Scientist: How does a small protein grip a surface where greasy side chains sit among acidic ones and exposed backbone groups? That is the problem posed by this site on a phosphoesterase from Candidatus Paceibacterota.

The target sequence is MKFAILSDSHDRWDLLDTAVTMANEANCAVLLHAGDLVGLAGIDVLAKFVGDVYFIWGNNETEQKTFADSMGAFDNLHLAGGTLDTTIGVTTVFMNHYPEVAQAAFSLEIHDLVVHGHSHEYQVKKLDKRFLINPGELCGRKTGVSTFVTFDAEEKSVERMELGL

The starting minibinder, 83 residues long, is EKKEKRKKLFKLFVKIYDEAFEYFRDNGLEIDLMAVYFDDDDDELVIVFLVVYDDEDDGEEEVFLFVITIKNDKVFSEVYNIN

Here is the predicted structure of the unmutated complex.
């Protein structure tokens, strides 16, 4: 099972659209977005992903009720709240926007995949068969580089995908 | 054993984190996470939120640290005004 892992797309809905297209073309089964989607336009873009999308709140989403209602219009979009803690296929997944929460979860060694955002810094840490991933920022505003990640849960491999700004 | 105790503590933390996060967001408060850590000496988990409240009546922003401590399956909270 291959995961597309995105975060911090903010107002760059064009880059989000490119990433979703690339995730579909890569045959990702699931898309994870670690928060800071920010605007309602991003919801329509996420809905173009063929598989299931799991989204959690970042620190910059406004008007959460309207946001949740808009996501509910699409059968493939799943708003998990502040934290995703579930099994997808055979992969145990923990996702929270904040690096501090994700690092605490990773230290407990109970999830195969731990995902976060917020810092906008691409980072992959592997300990045995477990991963801690920040996919970097899609918006590219803070670092000057737009990235997302594909994770292959069977091969235990991570690919960094870089987009043109 | 310490690892199992930390796992139980973390599960309670996630539940309380989600409830606190929703509470602040539902009430229109600006929040950000400042820290999460285990205190090995006291077997506790500490969460620190920065919370900003904008009082519409006087236009002043009030800034708080909202500190949640989870120890021995109990939850404690403290609020510090840092204006």
């Amino acid at each position: 099972m291959k995961f597309a892992i995105l975060s911090d797309s903010h107002d760059r809905w064009d880059l989000l659209d490119t990433a979703v297209t690339m995730a579909n073309e890569a045959n990702c089964a699931v898309l994870l977005h670690a928060g800071d989607l920010v605007g309602l336009a991003g919801i329509d873009v996420l809905a173009k992903f063929v598989g299931d999308v799991y989204f959690i709140w970042g620190n910059n989403e406004t008007e959460q009720k309207t946001f949740a209602d808009s996501m509910g219009a699409f059968d493939n979009l799943h708003l998990a709240g502040g934290t995703l803690d579930t099994t997808i296929g055979v992969t145990t997944v923990f996702m929270n926007h904040y690096p501090e929460v994700a690092q605490a979860a990773f230290s407990l060694e109970i999830h195969d995949l731990v995902v976060h955002g917020h810092s906008h810094e691409y980072q992959v840490k592997k300990l045995d068969k477990r991963f801690l991933i920040n996919p970097g920022e899609l918006c590219g505003r803070k670092t000057g580089v737009s990235t997302f990640v594909t994770f292959d849960a069977e091969e235990k491999s991570v690919e960094r995908m870089e987009l043109g700004l | 054993e310490k690892k199992e105790k930390r796992k139980k503590l973390f599960k309670l933390f996630v539940k309380i984190y989600d409830e606190a996060f929703e509470y602040f967001r539902d009430n229109g408060l600006e929040i950000d996470l400042m820290a999460v850590y285990f205190d090995d000496d006291d077997d506790e988990l500490v969460i620190v939120f920065l919370v900003v409240y904008d009082d519409e009546d006087d236009g002043e922003e009030e800034v708080f640290l909202f500190v949640i401590t989870i120890k021995n399956d109990k939850v404690f909270s403290e609020v510090y005004n840092i204006n």

Colleague: It has to cover the nonpolar patches while finding partners for the polar groups it buries. This binder uses its first helix and first strand. All the structures and outcomes here come from computer prediction, and none from laboratory measurement.

Scientist: What happens with K3S+F21Y, both in the binder's first helix?

Colleague: The modelled interaction gets weaker, so the start remains the running best. Originally, Lys3 forms a salt bridge with target Glu109, and Phe21 rests against target Trp57. Serine removes a charge and tyrosine adds a hydroxyl, but the variant cannot be placed reliably, and neither mutation can be singled out.

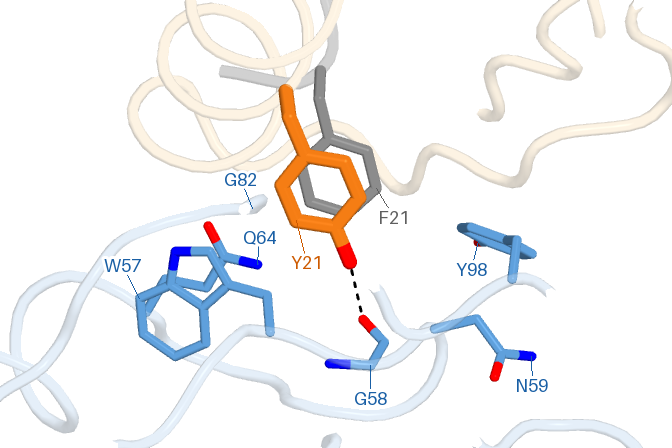
F21Y is shown near target Trp57 and Tyr98, with the old side chain gray, the new one orange and target residues blue. Dashes in these pictures mark polar contacts in a single prediction; the description keeps to bonds found in a majority of the models.

Scientist: And D32N, in the first strand?

Colleague: Predicted strength is about the same, and the mutation is dropped. Asp32 hydrogen-bonds to target Tyr98. Asparagine is a neutral counterpart of similar size, but this variant's position is too uncertain to say whether that bond survives.

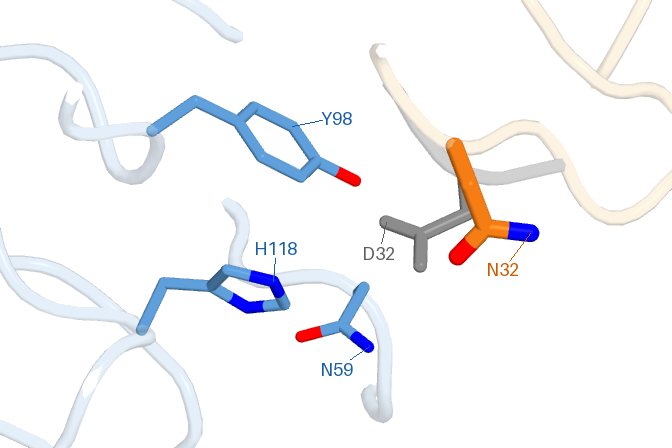
D32N is laid onto the earlier design's pose, beside target Asn59, Tyr98 and His118.

Scientist: What does K7I do in the first helix?

Colleague: It strengthens the modelled interaction and becomes the running best. Lys7 touches target Ile110, whereas Ile7 meets both Ile110 and Leu108, so a branched hydrocarbon probably suits this nonpolar pair better. Binder Arg6 also gains contact with target Leu108 and a hydrogen bond to Ser107. Binder Lys3 trades its salt bridge for a bond to the target's Leu108 backbone, while binder Val36 leaves target Glu100.

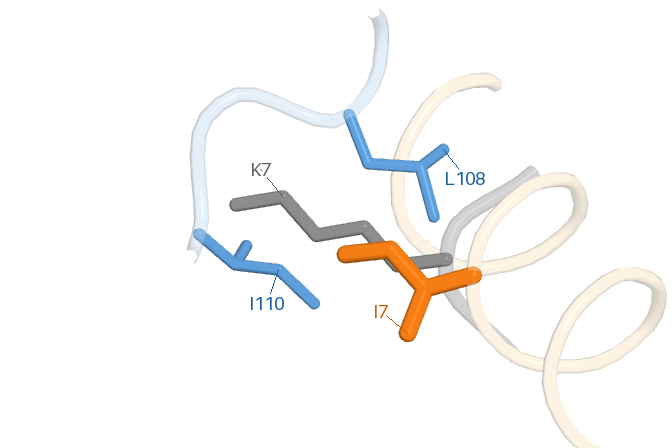
K7I is shown with target Leu108 and Ile110.

Scientist: Building on that, what about K3E+R25H in the same helix?

Colleague: This step weakens the modelled interaction and is discarded. Glu3 has no lasting partner. Arg25 hydrogen-bonds to the target backbone at Gly58, Asn59 and Glu61, but His25 keeps only the contact with target Gln64, perhaps for lack of reach. Binder Arg6 loses its contacts too. Either mutation could be responsible.

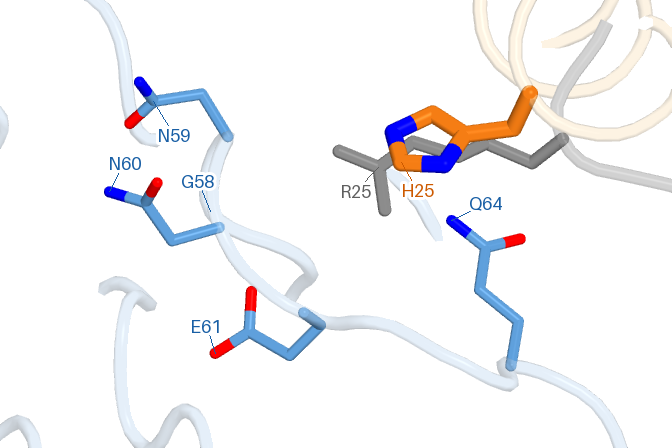
R25H appears beside target Gly58, Asn59, Glu61 and Gln64.

Scientist: What about R25K alone?

Colleague: The modelled interaction holds roughly level, so arginine stays. Lysine retains the bonds to the target's Asn59 and Glu61 backbone and still touches Gln64. The bond to target Gly58 goes, as does one from binder Leu33's backbone to target Tyr98. Another long, positive donor apparently serves about as well.

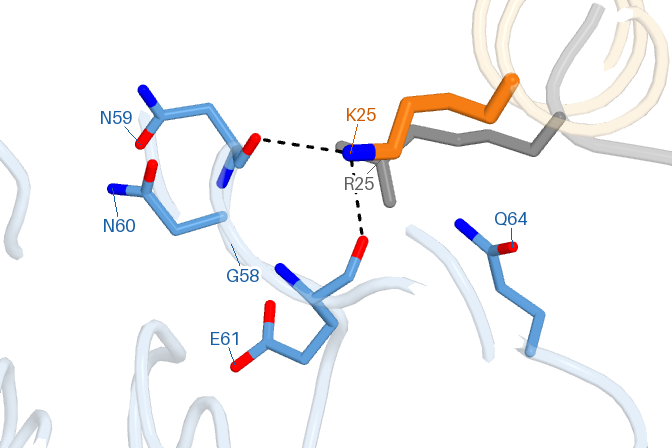
R25K is drawn with target Gly58, Asn59, Glu61 and Gln64.

Scientist: How does D32N+L33V fare in the first strand?

Colleague: The modelled interaction gets much stronger, and both mutations join the running best. Previously, both positions touch and hydrogen-bond to target Tyr98. Now Asn32 only grazes the target, Val33 lies against target Tyr98 and Val101, and binder Ile31's backbone bonds to Tyr98. Binder Val36 gains target Glu100 and Val101, though binder Lys3 and Arg6 lose their hydrogen bonds.

Valine favors strand geometry and may seat this segment better. D32N alone changes little in the starting design, which hints at Val33 or the combination, but L33V is never tested separately.

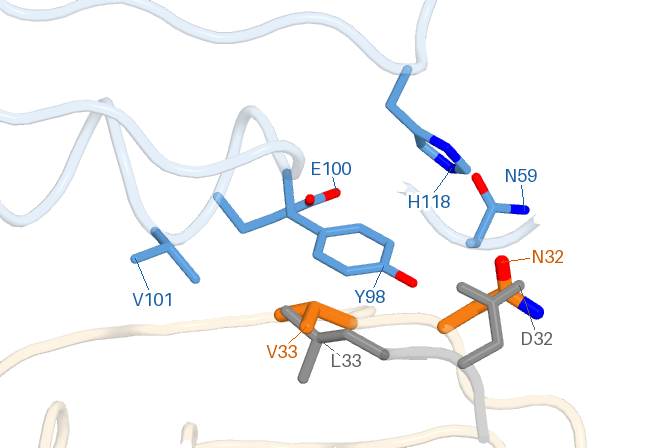
D32N+L33V is shown among target Asn59, Tyr98, Glu100, Val101 and His118.

Scientist: Back in the helix, what comes of I7Y?

Colleague: A weaker modelled interaction, so isoleucine stays. Tyr7 keeps target Ile110 but loses Leu108, and binder Arg25 loses its bond to target Asn59. Like lysine, tyrosine engages only Ile110, suggesting that a compact shape fitting both target side chains matters more than bulk.

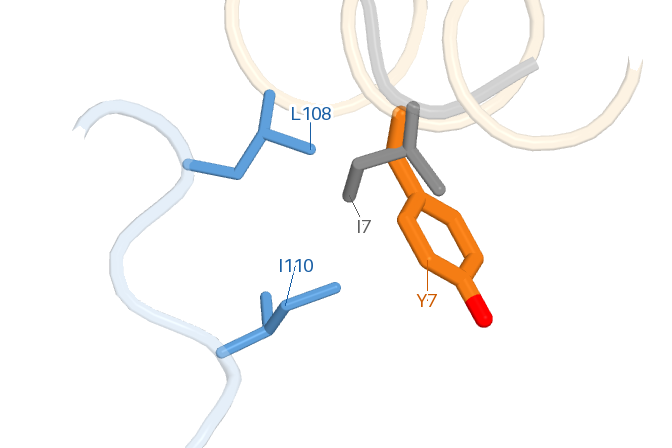
I7Y appears next to target Leu108 and Ile110.

Scientist: And A35E, in the first strand?

Colleague: Little changes in predicted strength, and it is not kept. Alanine and glutamate both merely brush target Glu100, possibly too lightly for the like charges to matter.

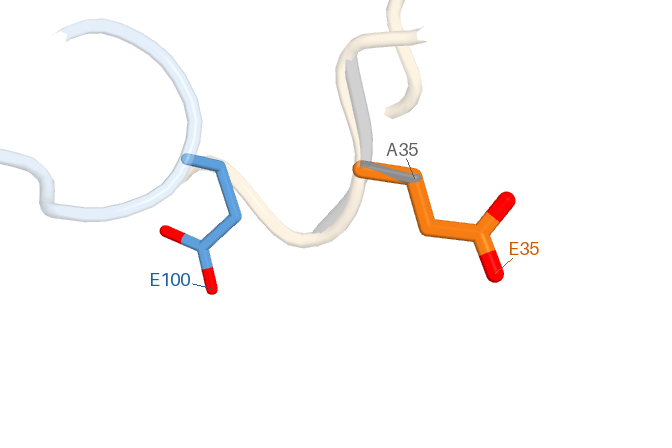
A35E is shown with target Glu100.

Scientist: What about K3R, near the start of the helix?

Colleague: The modelled interaction is essentially unchanged, so lysine remains. In the running best, Lys3 only skims the target, while Arg3 hydrogen-bonds to the backbone of target Leu108 and Glu109. Such bonds may do little more than replace bonds to water.

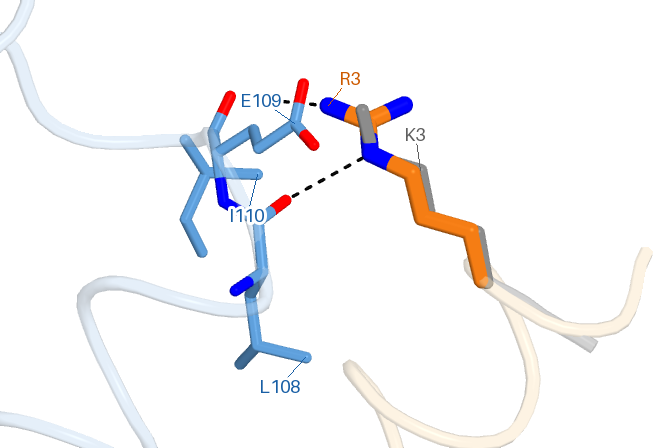
K3R is drawn beside target Leu108, Glu109 and Ile110.

Scientist: What does R25K do in the present running best?

Colleague: Here the modelled interaction gets stronger, and Lys25 is carried forward. Both residues bond to the target backbone at Asn59 and Glu61 and touch Gln64. Elsewhere, binder Lys3 regains its bond to target Leu108, and binder Val33 loses target Val101. These contacts don't clearly explain the gain. Arginine now has no bond to target Gly58 to give up, which may be why the same mutation fares differently.

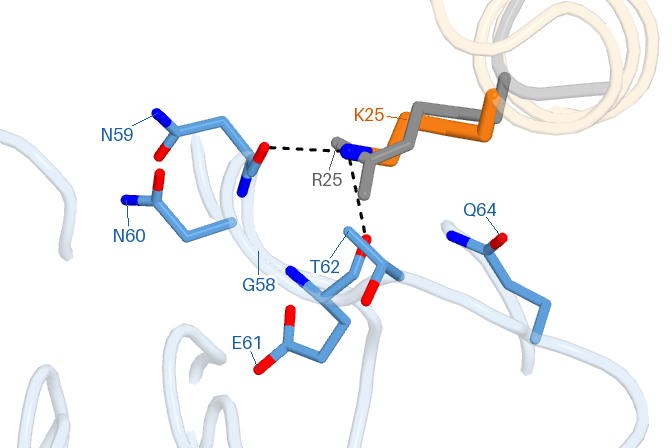
R25K is shown near target Asn59, Glu61, Thr62 and Gln64.

Scientist: How about F38L, in the first strand?

Colleague: Predicted binding weakens, and Phe38 is retained. Its ring rests on target Leu108, which leucine scarcely reaches, and binder Ile7 loses Leu108 as well. The larger ring probably helps hold this nonpolar cluster together.

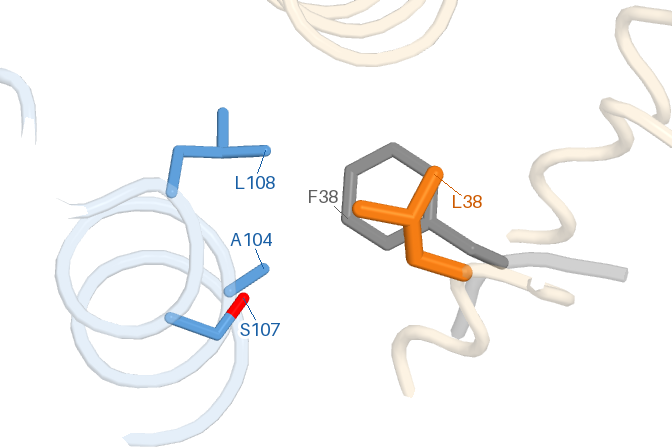
F38L appears with target Ala104, Ser107 and Leu108.

Scientist: What follows from I16A+L45W, in the first helix and second strand?

Colleague: No real change in the modelled interaction, so neither is adopted. Position 16 has no consistent target contact with either residue. Unlike leucine, Trp45 reaches target Ala104 and Leu108, but binder Lys3 and Phe38 lose Leu108, and binder Phe13 loses target Val101. Gains and losses may cancel.

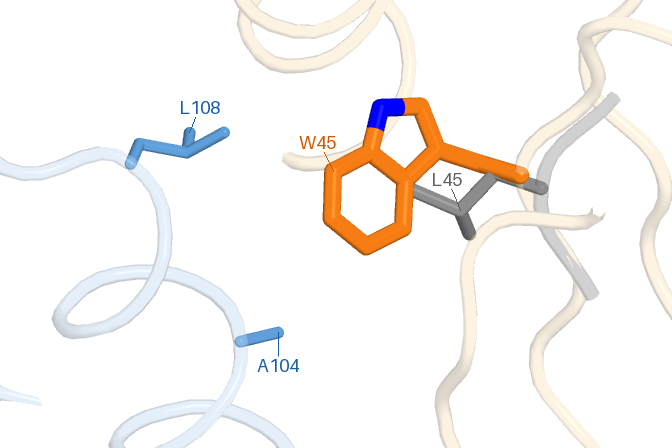
L45W is shown beside target Ala104 and Leu108.

Scientist: And V33N, in the first strand?

Colleague: The modelled interaction becomes much weaker, so valine stays. Val33 lies against target Tyr98, while Asn33 only grazes target Glu100. Binder Ile31 and Met34 pick up packing against Tyr98, but binder Asn32 loses a hydrogen bond it has by now formed with target His118, and binder Val36 and Phe38 lose target Ala104 and Leu108, respectively. A polar amide here seems to unsettle the whole strand.

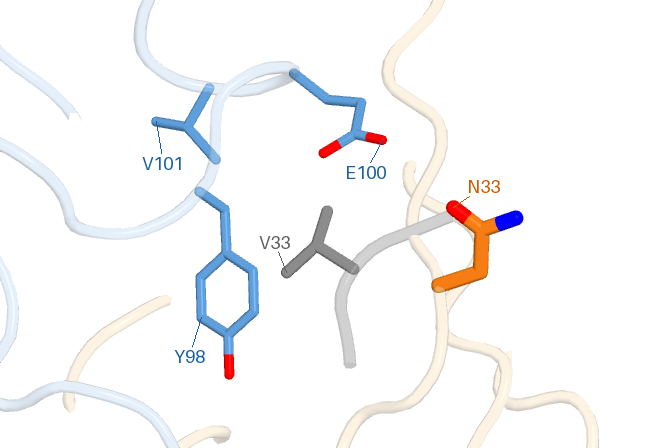
V33N is drawn with target Tyr98, Glu100 and Val101.

Scientist: What about L45W by itself?

Colleague: Modelled strength stays about where it is, and so does the running best. Trp45 again reaches target Ala104 and Leu108, while binder Lys3 and Phe13 again lose their contacts. That trade therefore doesn't require I16A, and the tryptophan appears to redistribute contact without improving it.

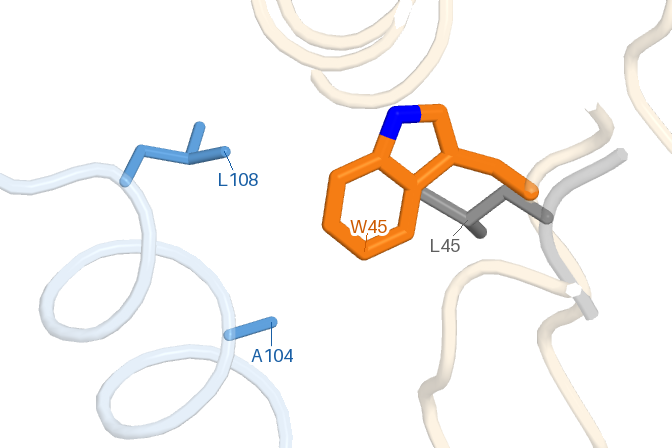
L45W appears near target Ala104 and Leu108.

Scientist: What does I82L do, in the loop at the binder's tail?

Colleague: It leaves the modelled interaction much the same and is not kept. Neither residue makes lasting contact with the target, so the swap presumably has little to act on.

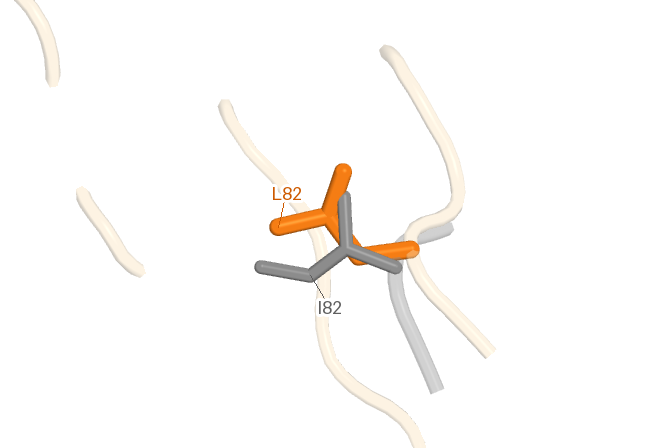
I82L is shown with no target residue close enough to draw.

Scientist: And F13H+F21R, in the first helix?

Colleague: That step makes the modelled interaction far weaker and is rejected. Phe13 leans on target Val101, which His13 hardly meets. Arg21 keeps target Trp57 and adds hydrogen bonds to target Gln64 and the Gly58 backbone, but gives up Phe21's contact with target Tyr98. Binder Lys25 also loses its bond to target Glu61. The new polar bonds apparently cannot replace the lost packing, though the blame cannot be divided between the mutations.

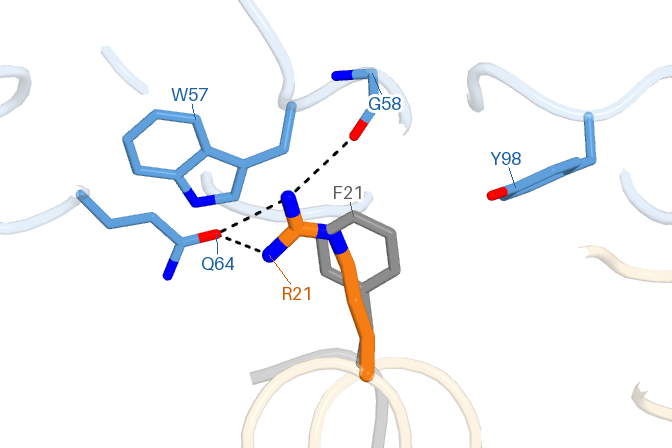
F21R is drawn among target Trp57, Gly58, Gln64 and Tyr98.

Scientist: Which design comes out best overall?

Colleague: The one carrying K7I+R25K+D32N+L33V. Its modelled interaction is far stronger than the start's, and its interface is predicted with confidence.

Its sequence is EKKEKRIKLFKLFVKIYDEAFEYFKDNGLEINVMAVYFDDDDDELVIVFLVVYDDEDDGEEEVFLFVITIKNDKVFSEVYNIN

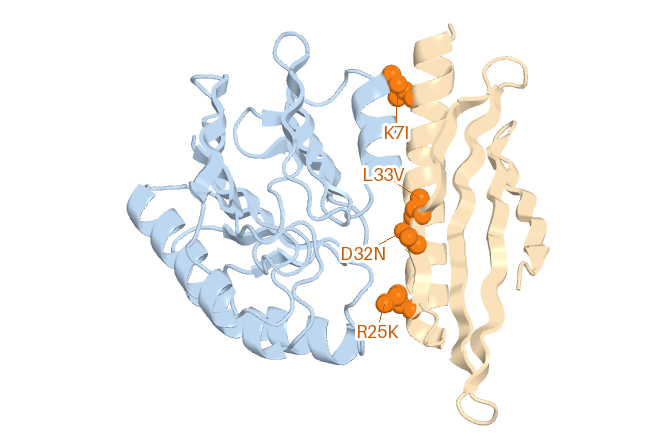
The whole final complex shows the target in pale blue and the binder in pale orange, with side chains that differ from the start as orange spheres.

Scientist: So what does this target want from a binder?

Colleague: The predictions favor a nonpolar helix face beside a closely fitting strand. On the binder's helix, branched Ile7 spans target Leu108 and Ile110, Phe13 covers target Val101, and Phe21 meets target Trp57 and Tyr98. Binder Phe10, Val14 and Tyr17 add packing around target Phe94 and Tyr98, and binder Asp18 hydrogen-bonds to target Thr83, although those positions are never varied. Binder position 25 seems to suit a long, positive donor for the target backbone, with lysine preferred in the final setting.

On the binder's strand, the predictions favor Asn32 near target His118, compact nonpolar Val33 against target Tyr98, Val36 over target Val101 and Ala104, and aromatic Phe38 on target Leu108. They disfavor tyrosine at binder position 7, asparagine at 33, leucine at 38, and polar replacements at 13 and 21 together. Extra contacts from binder Arg3 or Trp45 bring no predicted gain, so a new contact has to be judged by what happens across the whole interface.